A phenylalanine on a helix, with a leucine and a methionine close by and lysines around them, marks this site on a DUF6694 family lipoprotein from Proteus. The binder is an antibody Fv. Nothing here was measured: structures and outcomes alike are computed predictions.

Target sequence: MKKFLTVAVLSLFLIGCGEAKFKASSTDEIKQSMQLMKEELPAEQFAQLQKAVLKAMFEVGSTKGSDQEKQQLFKDKLDGKTAKEIIEMAEKK

Starting binder: VH: EVQLVESGGGLVQPGRSLKLSCLASGSDLFFWIFKWIRQAPGKGLEWVASILDSEELKYYADTVKGRFTISRDNARNTLYLQMTSLRSEDTALYYCAAQDFIGLFFGKEFWGPGTVVTVSS VL: EIVLTQSPTTMAASPGEKVTLNCLASSSIKLLTWYQQKSGASPKLWIYGTSNLASGVPNRFSGSGSGTSYSLAISSMEAEDVATYYCLHAYEFKSYTFGAGTKLELK

Structure prediction before any mutation:
């Protein structure tokens, strides 16, 4: 019973960066999400995340539409996802 | 609204070194993509180097790899290009350009007026 | 390693004339960017994502293309459109290749 809390706490801390979710409803939220994840992730993983987010921005930017429509497409791609999920999405087709 | 000002250009001999600076001002620029682009007299544009927020994400044209180093100081909103082993073919007007990470949606990109580097004996 | 070939090298057009500038990629690409540079000035982003006009670009400009063949068009030439136009391919954010430029002059 006393080891139960220690193991659970270590497991949560080891997976802690996976709990942060990307917020993409506004420019400010996108920047705040990137800043939070920059502080939580090892530098190499943050670089992977940055590549993934930039790839998504290029894909959305290539579509025809208003700025508002592009913001919504970007939100649909990334909002509510963890850094790991975003990185994995960019590694798939 | 966003302003970029390059400095540090000048006349140098081949084999010497020079460090260019680009000061950014105007808005909050946490997630800019910075680029150095050069233009030799009477010639077209050539990309030299780029850097994202992370030191892990630096990229160079083949013509400058091993000789030039791009860096940024986010606290000072300043981009640098350290140039070593300069050659006559490095003679150009060096532009600093920046693109807001989010500005990719809206086609926003900013350029400085450039700083002249002349490499001559 | 993508090479962009712009044609023509130089073009002259009369006011009101339709203008088409071409950019040919050595292999298939997904997106192309265009820059306008007036004599003595820094380049300006003009068209991004192949067909989206940058902020402040007049609606007489358009961009199109796919695969290896891309173009910038002006539906009706104006004196202020005199400039050199460069196409650019960005391999994501890792490398950037410019075409040699097309100089557009007023006839």

Binder residues are labelled VH or VL and numbered sequentially along each chain. Each mutant is built on and compared with the reference, the best design so far.

## VH 31 and 57

Q: Is VH Phe31Lys + VH Leu57Ile predicted to strengthen or weaken binding?

A: Neither, so the reference stays. VH Phe31 in CDR-H1 lies against target Lys31, Met34 and Phe46, whereas lysine finds no lasting partner. In CDR-H2, VH Ile57 keeps target Ala47 and Lys51 but loses Gln50. VH Ser54 picks up target Ala47 and Gln50, which may compensate.

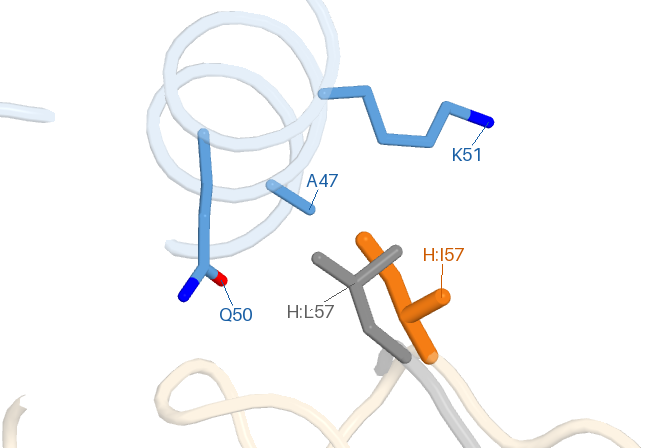
VH Leu57Ile beside target Ala47, Gln50 and Lys51, with the old side chain gray, the new one orange and target residues blue. Only one of the repeated predictions is pictured each time, with dashes for its possible hydrogen bonds; the text goes by what most predictions agree on, which may be fewer bonds.

## VH 106 and VL 31

Q: Were the binder to carry VH Phe106Leu + VL Leu31Gln, how would it fare?

A: Likely better, and this mutant becomes the reference. VH Leu106 in CDR-H3 meets target Asp67 as the phenylalanine did. VL Gln31 in CDR-L1 keeps target Ser62 but gives up Phe58. Less hydrophobic bulk beside polar residues may help, but neither edit can be credited alone.

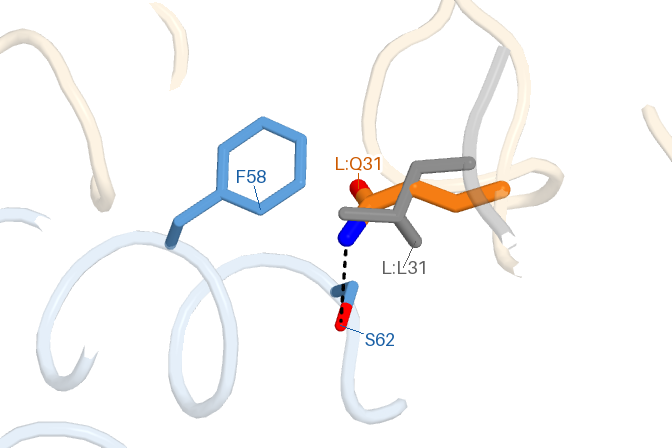
VL Leu31Gln with target Phe58 and Ser62.

## VH 31

Q: Is predicted binding better after VH Phe31Tyr, or not?

A: Not. It is worse, and the edit is dropped. Tyrosine retains the phenylalanine's contacts with target Met34, Gln35, Lys38 and Phe46, and adds a hydrogen bond to the Gln35 backbone. The contacts do not explain the decline, though the hydroxyl may be costly to strip of water.

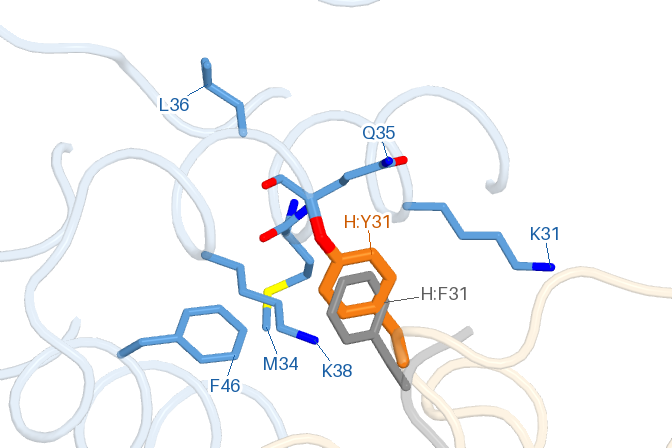
VH Phe31Tyr among target Lys31, Met34, Gln35, Lys38 and Phe46.

## VL 52

Q: How would you describe the predicted impact of VL Asn52Gln on binding?

A: Negative, so asparagine stays. From CDR-L2 it hydrogen-bonds to target Lys70 and the backbone of Gly61 and Thr63. Glutamine loses these bonds and only grazes the target's Ser62 to Lys64 stretch. Its extra methylene probably carries the amide out of position.

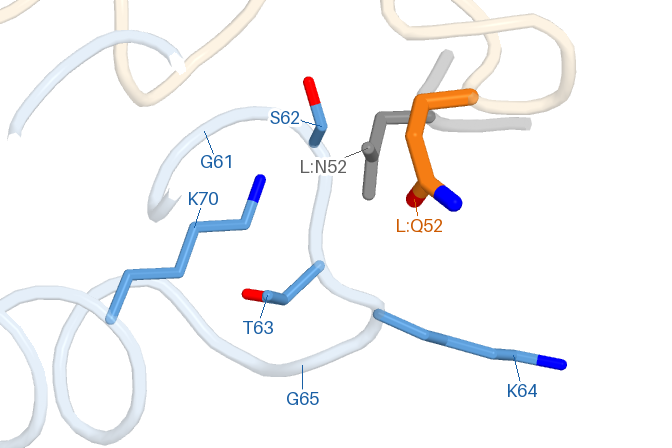
VL Asn52Gln by target Gly61 to Gly65 and Lys70.

## VH 105

Q: Is VH Phe105Lys expected to strengthen or weaken binding?

A: Neither, and the reference is unchanged. The CDR-H3 phenylalanine rests on target Met57 and Gln71, while lysine holds on to nothing. Neighbouring VH Leu104 gains target Gln71 and Phe74, perhaps covering for the missing ring.

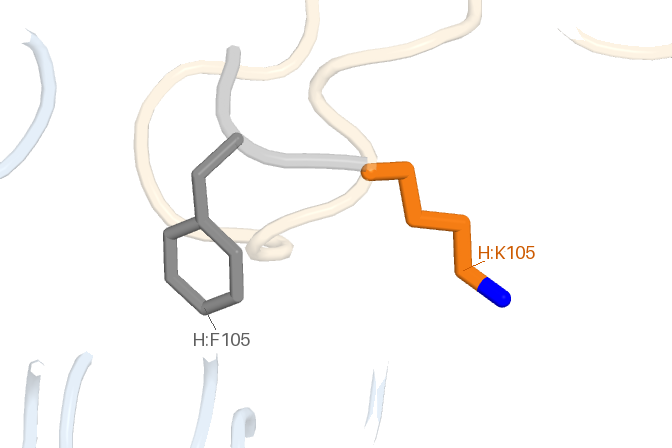
VH Phe105Lys, with the old binder laid onto the new pose and no target residue near enough to draw.

## VH 53 and VL 48

Q: With VH Asp53Trp + VL Tyr48Thr, how would the binder fare?

A: Likely worse, and both edits are discarded. In CDR-H2, tryptophan trades a salt bridge to target Lys38 for contact with Met34 and Gln50. Framework VL Tyr48 touches target Gly61 and hydrogen-bonds to Lys70, and the shorter threonine reaches neither. Either change could be responsible.

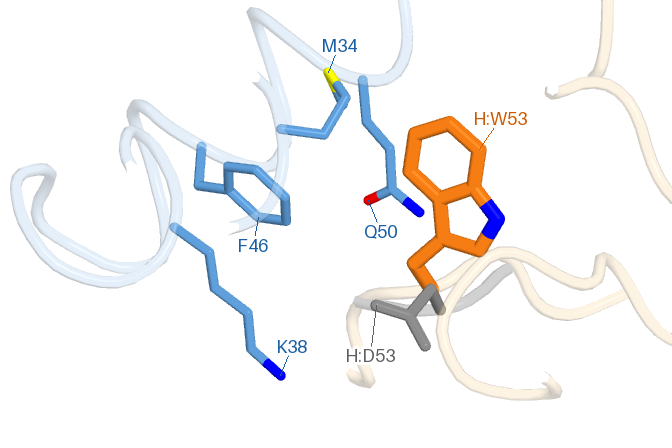
VH Asp53Trp with target Met34, Lys38, Phe46 and Gln50.

## VH 54

Q: Does VH Ser54His improve modelled binding, or not?

A: It makes it worse, so serine is kept. A backbone hydrogen bond between VH Ser54 and target Gln50 disappears, and VH Leu52 and VH Leu57 also lose Gln50. Histidine makes no stable contact, and its ring may disturb the seating of CDR-H2.

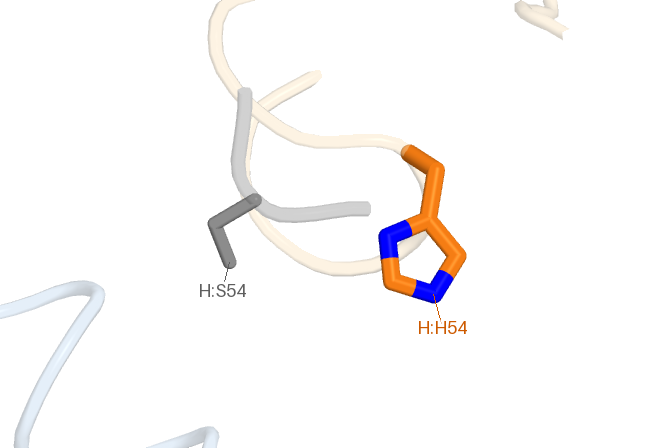
VH Ser54His, with the old binder superposed on the new pose and no target residue close enough to show.

## VH 56, VL 90 and VL 94

Q: What impact on binding is predicted for VH Glu56Ile + VL Ala90Leu + VL Lys94Glu?

A: A positive one, and all three enter the reference. In CDR-H2, VH Ile56 extends contact from target Ala47 to Ala43 and Glu44, removing a negative charge near that glutamate. In CDR-L3, VL Leu90 reaches target Phe58, which alanine did not. VL Glu94 forms a salt bridge with target Lys51, which a lysine would tend to repel. Each change is plausible, but their shares are unknown.

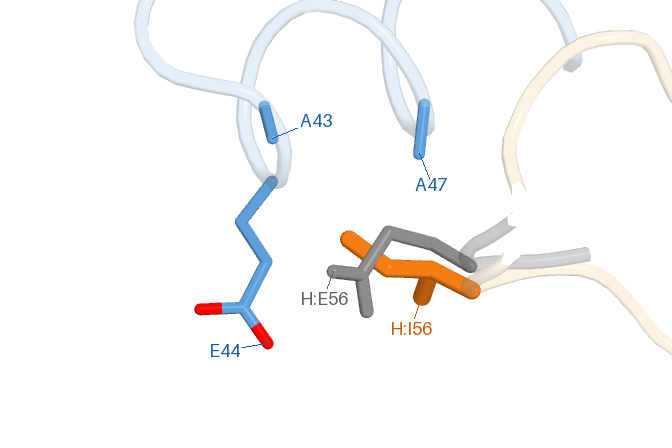
VH Glu56Ile against target Ala43, Glu44 and Ala47.

## VH 28, VH 106 and VL 93

Q: Is VH Asp28Gln + VH Leu106Gln + VL Phe93Pro predicted to strengthen or weaken binding?

A: To weaken it, so none is kept. VH Gln28 in CDR-H1 brushes target Lys31, where aspartate had no partner, and VH Gln106 loosens the contact with target Asp67. VL Phe93 in CDR-L3 covers target Leu54, Lys55 and Phe58, whereas proline meets only Lys51. Uncovering that hydrophobic patch is a likely cause, though it is not tested alone.

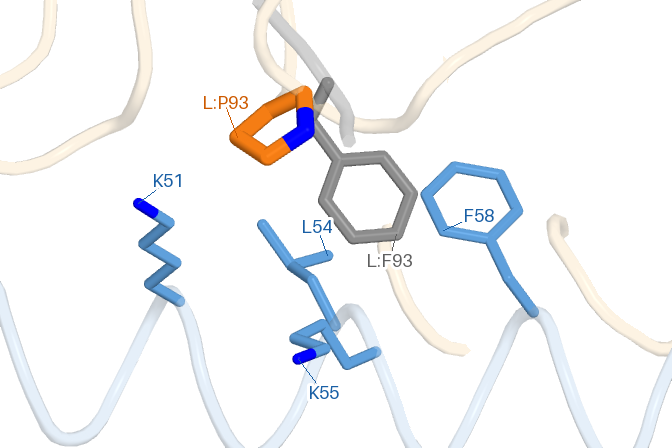
VL Phe93Pro with target Lys51, Leu54, Lys55 and Phe58.

## VH 53

Q: Were the binder to carry VH Asp53Pro, how would it compare?

A: Likely on par with the reference, which stands. Proline gives up the salt bridge to target Lys38 and touches Gln50. The bridge thus seems dispensable, suggesting that the earlier decline with VH Asp53Trp + VL Tyr48Thr came from tryptophan's bulk or the missing tyrosine.

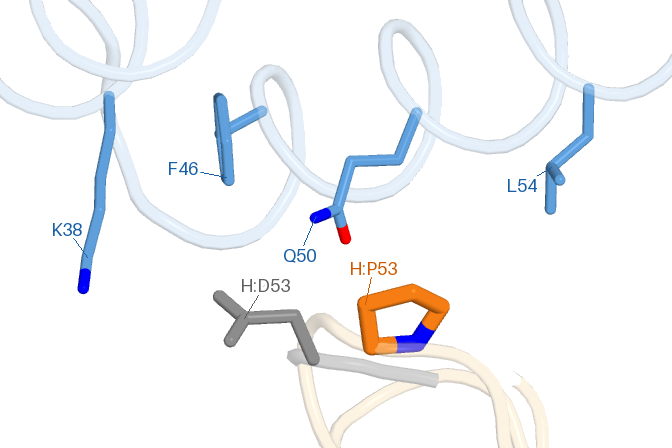
VH Asp53Pro near target Lys38, Phe46, Gln50 and Leu54.

## VL 31

Q: Is predicted binding better after VL Gln31Tyr, or not?

A: Better, yes, and this is the new reference. Glutamine touches only target Ser62, while tyrosine also reaches Phe58. The starting leucine touched both too, so the kind of contact probably matters: an aromatic ring with a polar tip suits a spot between a phenylalanine and a serine.

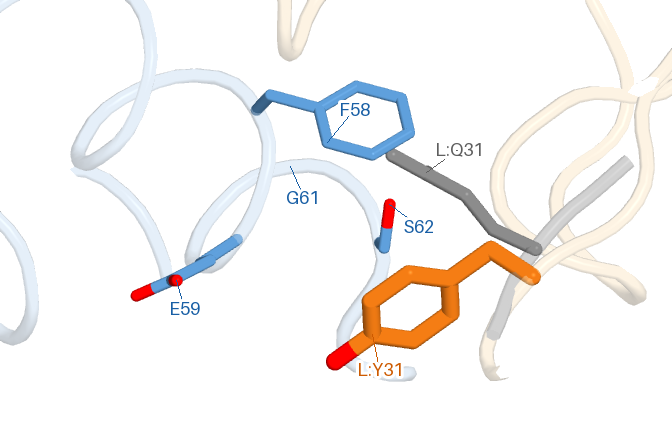
VL Gln31Tyr beside target Phe58, Glu59, Gly61 and Ser62.

## VH 31

Q: How would you describe the impact of VH Phe31Gly on binding?

A: Negligible, most likely, and phenylalanine remains. Its ring sits against target Met34, Phe46 and Gln50, while glycine merely skims Gln50. Together with the lysine mutant, this suggests the ring adds little, even though tyrosine here is unfavourable.

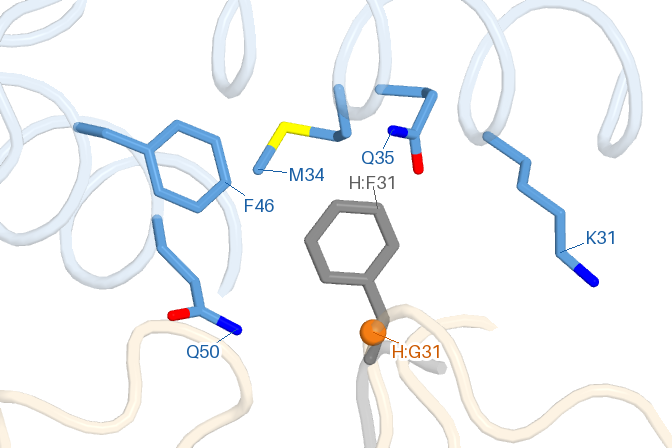
VH Phe31Gly with target Lys31, Met34, Gln35, Phe46 and Gln50.

## VL 51

Q: Is VL Ser51Asp expected to strengthen or weaken binding?

A: Neither, and the edit is not adopted. Both residues make a backbone hydrogen bond from CDR-L2 to target Lys64, an interaction that need not depend on the side chain. The added charge forms no salt bridge.

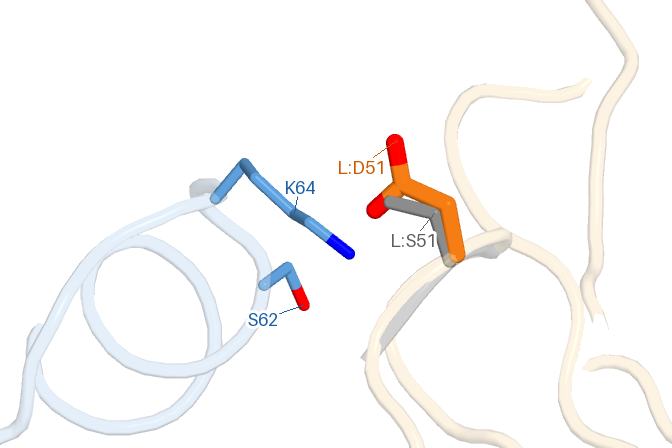
VL Ser51Asp by target Ser62 and Lys64.

## VH 102

Q: How would a binder carrying VH Ile102Phe fare?

A: Likely level with the reference, so isoleucine stays. From CDR-H3 it contacts target Ile30 and Lys31, and phenylalanine adds Thr27 and Met57. There appears to be room for a larger hydrophobic group, but no reward for it.

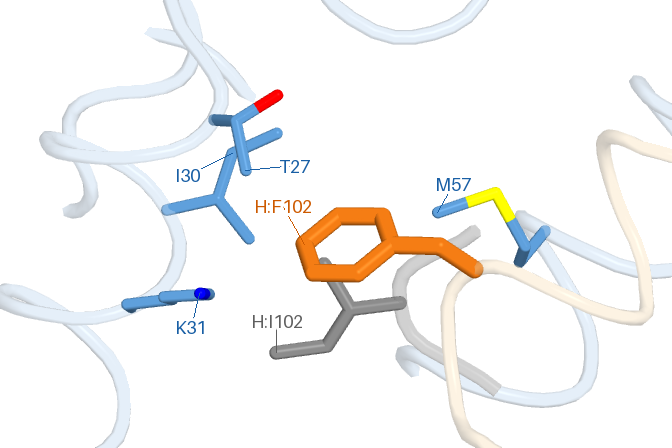
VH Ile102Phe among target Thr27, Ile30, Lys31 and Met57.

## VH 33, VH 54 and VL 92

Q: Is modelled binding better after VH Ile33Val + VH Ser54Asp + VL Glu92Gly, or not?

A: Not better; it is about unchanged, and the reference holds. VH Val33 in CDR-H1 keeps target Leu54. VH Asp54 loses serine's contacts with target Ala47 and Gln50 but takes over the Lys38 salt bridge from VH Asp53, a partner histidine never found. VL Gly92 in CDR-L3 forfeits a salt bridge to target Lys55. These effects may be small or may cancel.

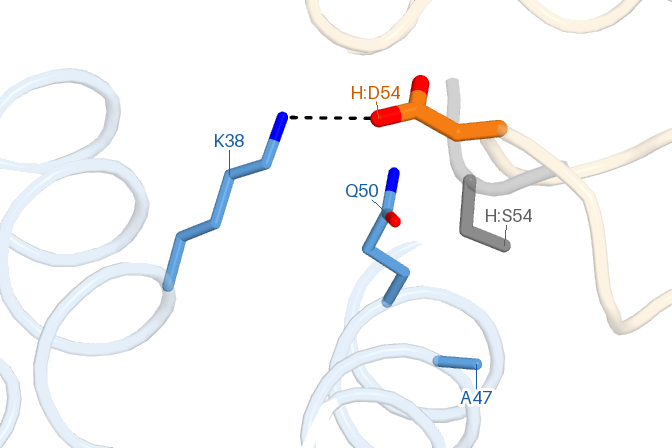
VH Ser54Asp with target Lys38, Ala47 and Gln50.

## VL 49

Q: What is the predicted impact of VL Gly49Lys on binding?

A: Strongly negative, so glycine is retained. At the start of CDR-L2 it just grazes target Ser62. Lysine presses against target Phe58 and Ser62, while VL Tyr31 loses Ser62, VL Tyr48 its bond to Lys70, and VL Asn52 its bond to the Thr63 backbone. The long side chain probably wedges this region apart.

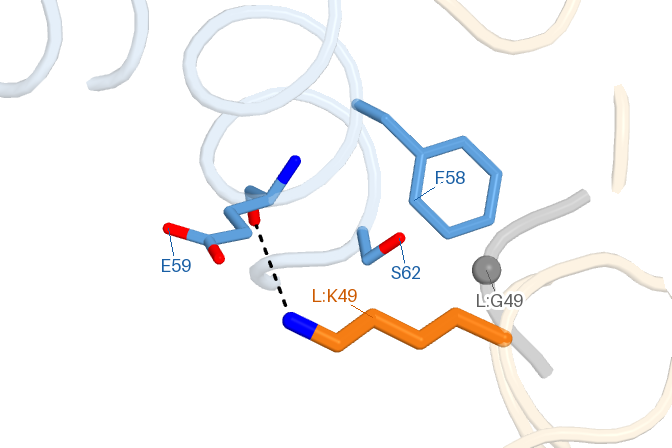
VL Gly49Lys beside target Phe58, Glu59 and Ser62.

## The resulting design

The best design is the reference established by VL Gln31Tyr. Relative to the start, it carries VH Glu56Ile + VH Phe106Leu + VL Leu31Tyr + VL Ala90Leu + VL Lys94Glu. It is predicted to bind far better, with moderate confidence in the modelled interface.

Final binder: VH: EVQLVESGGGLVQPGRSLKLSCLASGSDLFFWIFKWIRQAPGKGLEWVASILDSEILKYYADTVKGRFTISRDNARNTLYLQMTSLRSEDTALYYCAAQDFIGLFLGKEFWGPGTVVTVSS VL: EIVLTQSPTTMAASPGEKVTLNCLASSSIKYLTWYQQKSGASPKLWIYGTSNLASGVPNRFSGSGSGTSYSLAISSMEAEDVATYYCLHLYEFESYTFGAGTKLELK

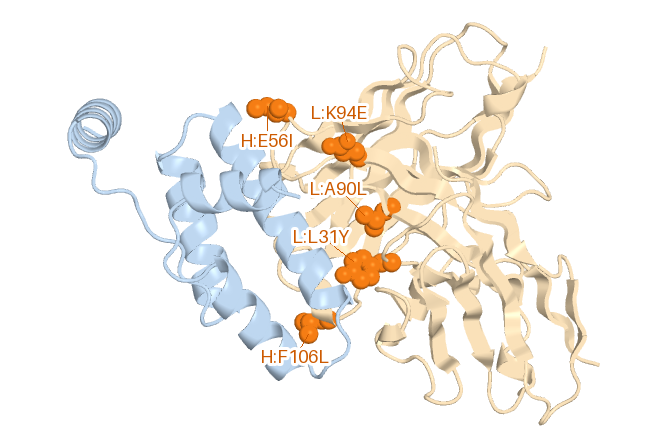
The whole final complex, with the target pale blue, the binder pale orange and side chains that differ from the start as orange spheres.

## What the target wants

The predictions favor hydrophobic cover over target Leu54, Met57 and Phe58. VL Tyr31, VL Leu90 and VL Phe93 surround Phe58, with the tyrosine best supported by a single edit. VH Ile33, VH Leu52, VH Phe101 and VH Leu104 cover Leu54 and Met57.

At the target's Ser62 to Lys64 stretch and Lys70, they favor a close polar fit: a short amide at VL 52, glycine at VL 49, and probably tyrosine at VL 48. On evidence from combined edits, they also favor an acid at VL 94 facing target Lys51 and an aliphatic side chain at VH 56.

VH 102, VH 105 and VL 51 tolerate the replacements tried, and the ring at VH 31 appears optional. The predictions disfavor lysine at VL 49, glutamine at VL 52, histidine at VH 54, tyrosine at VH 31 and, less certainly, proline at VL 93. Added contacts are not enough in themselves, especially when they displace a neighbour's hydrogen bonds.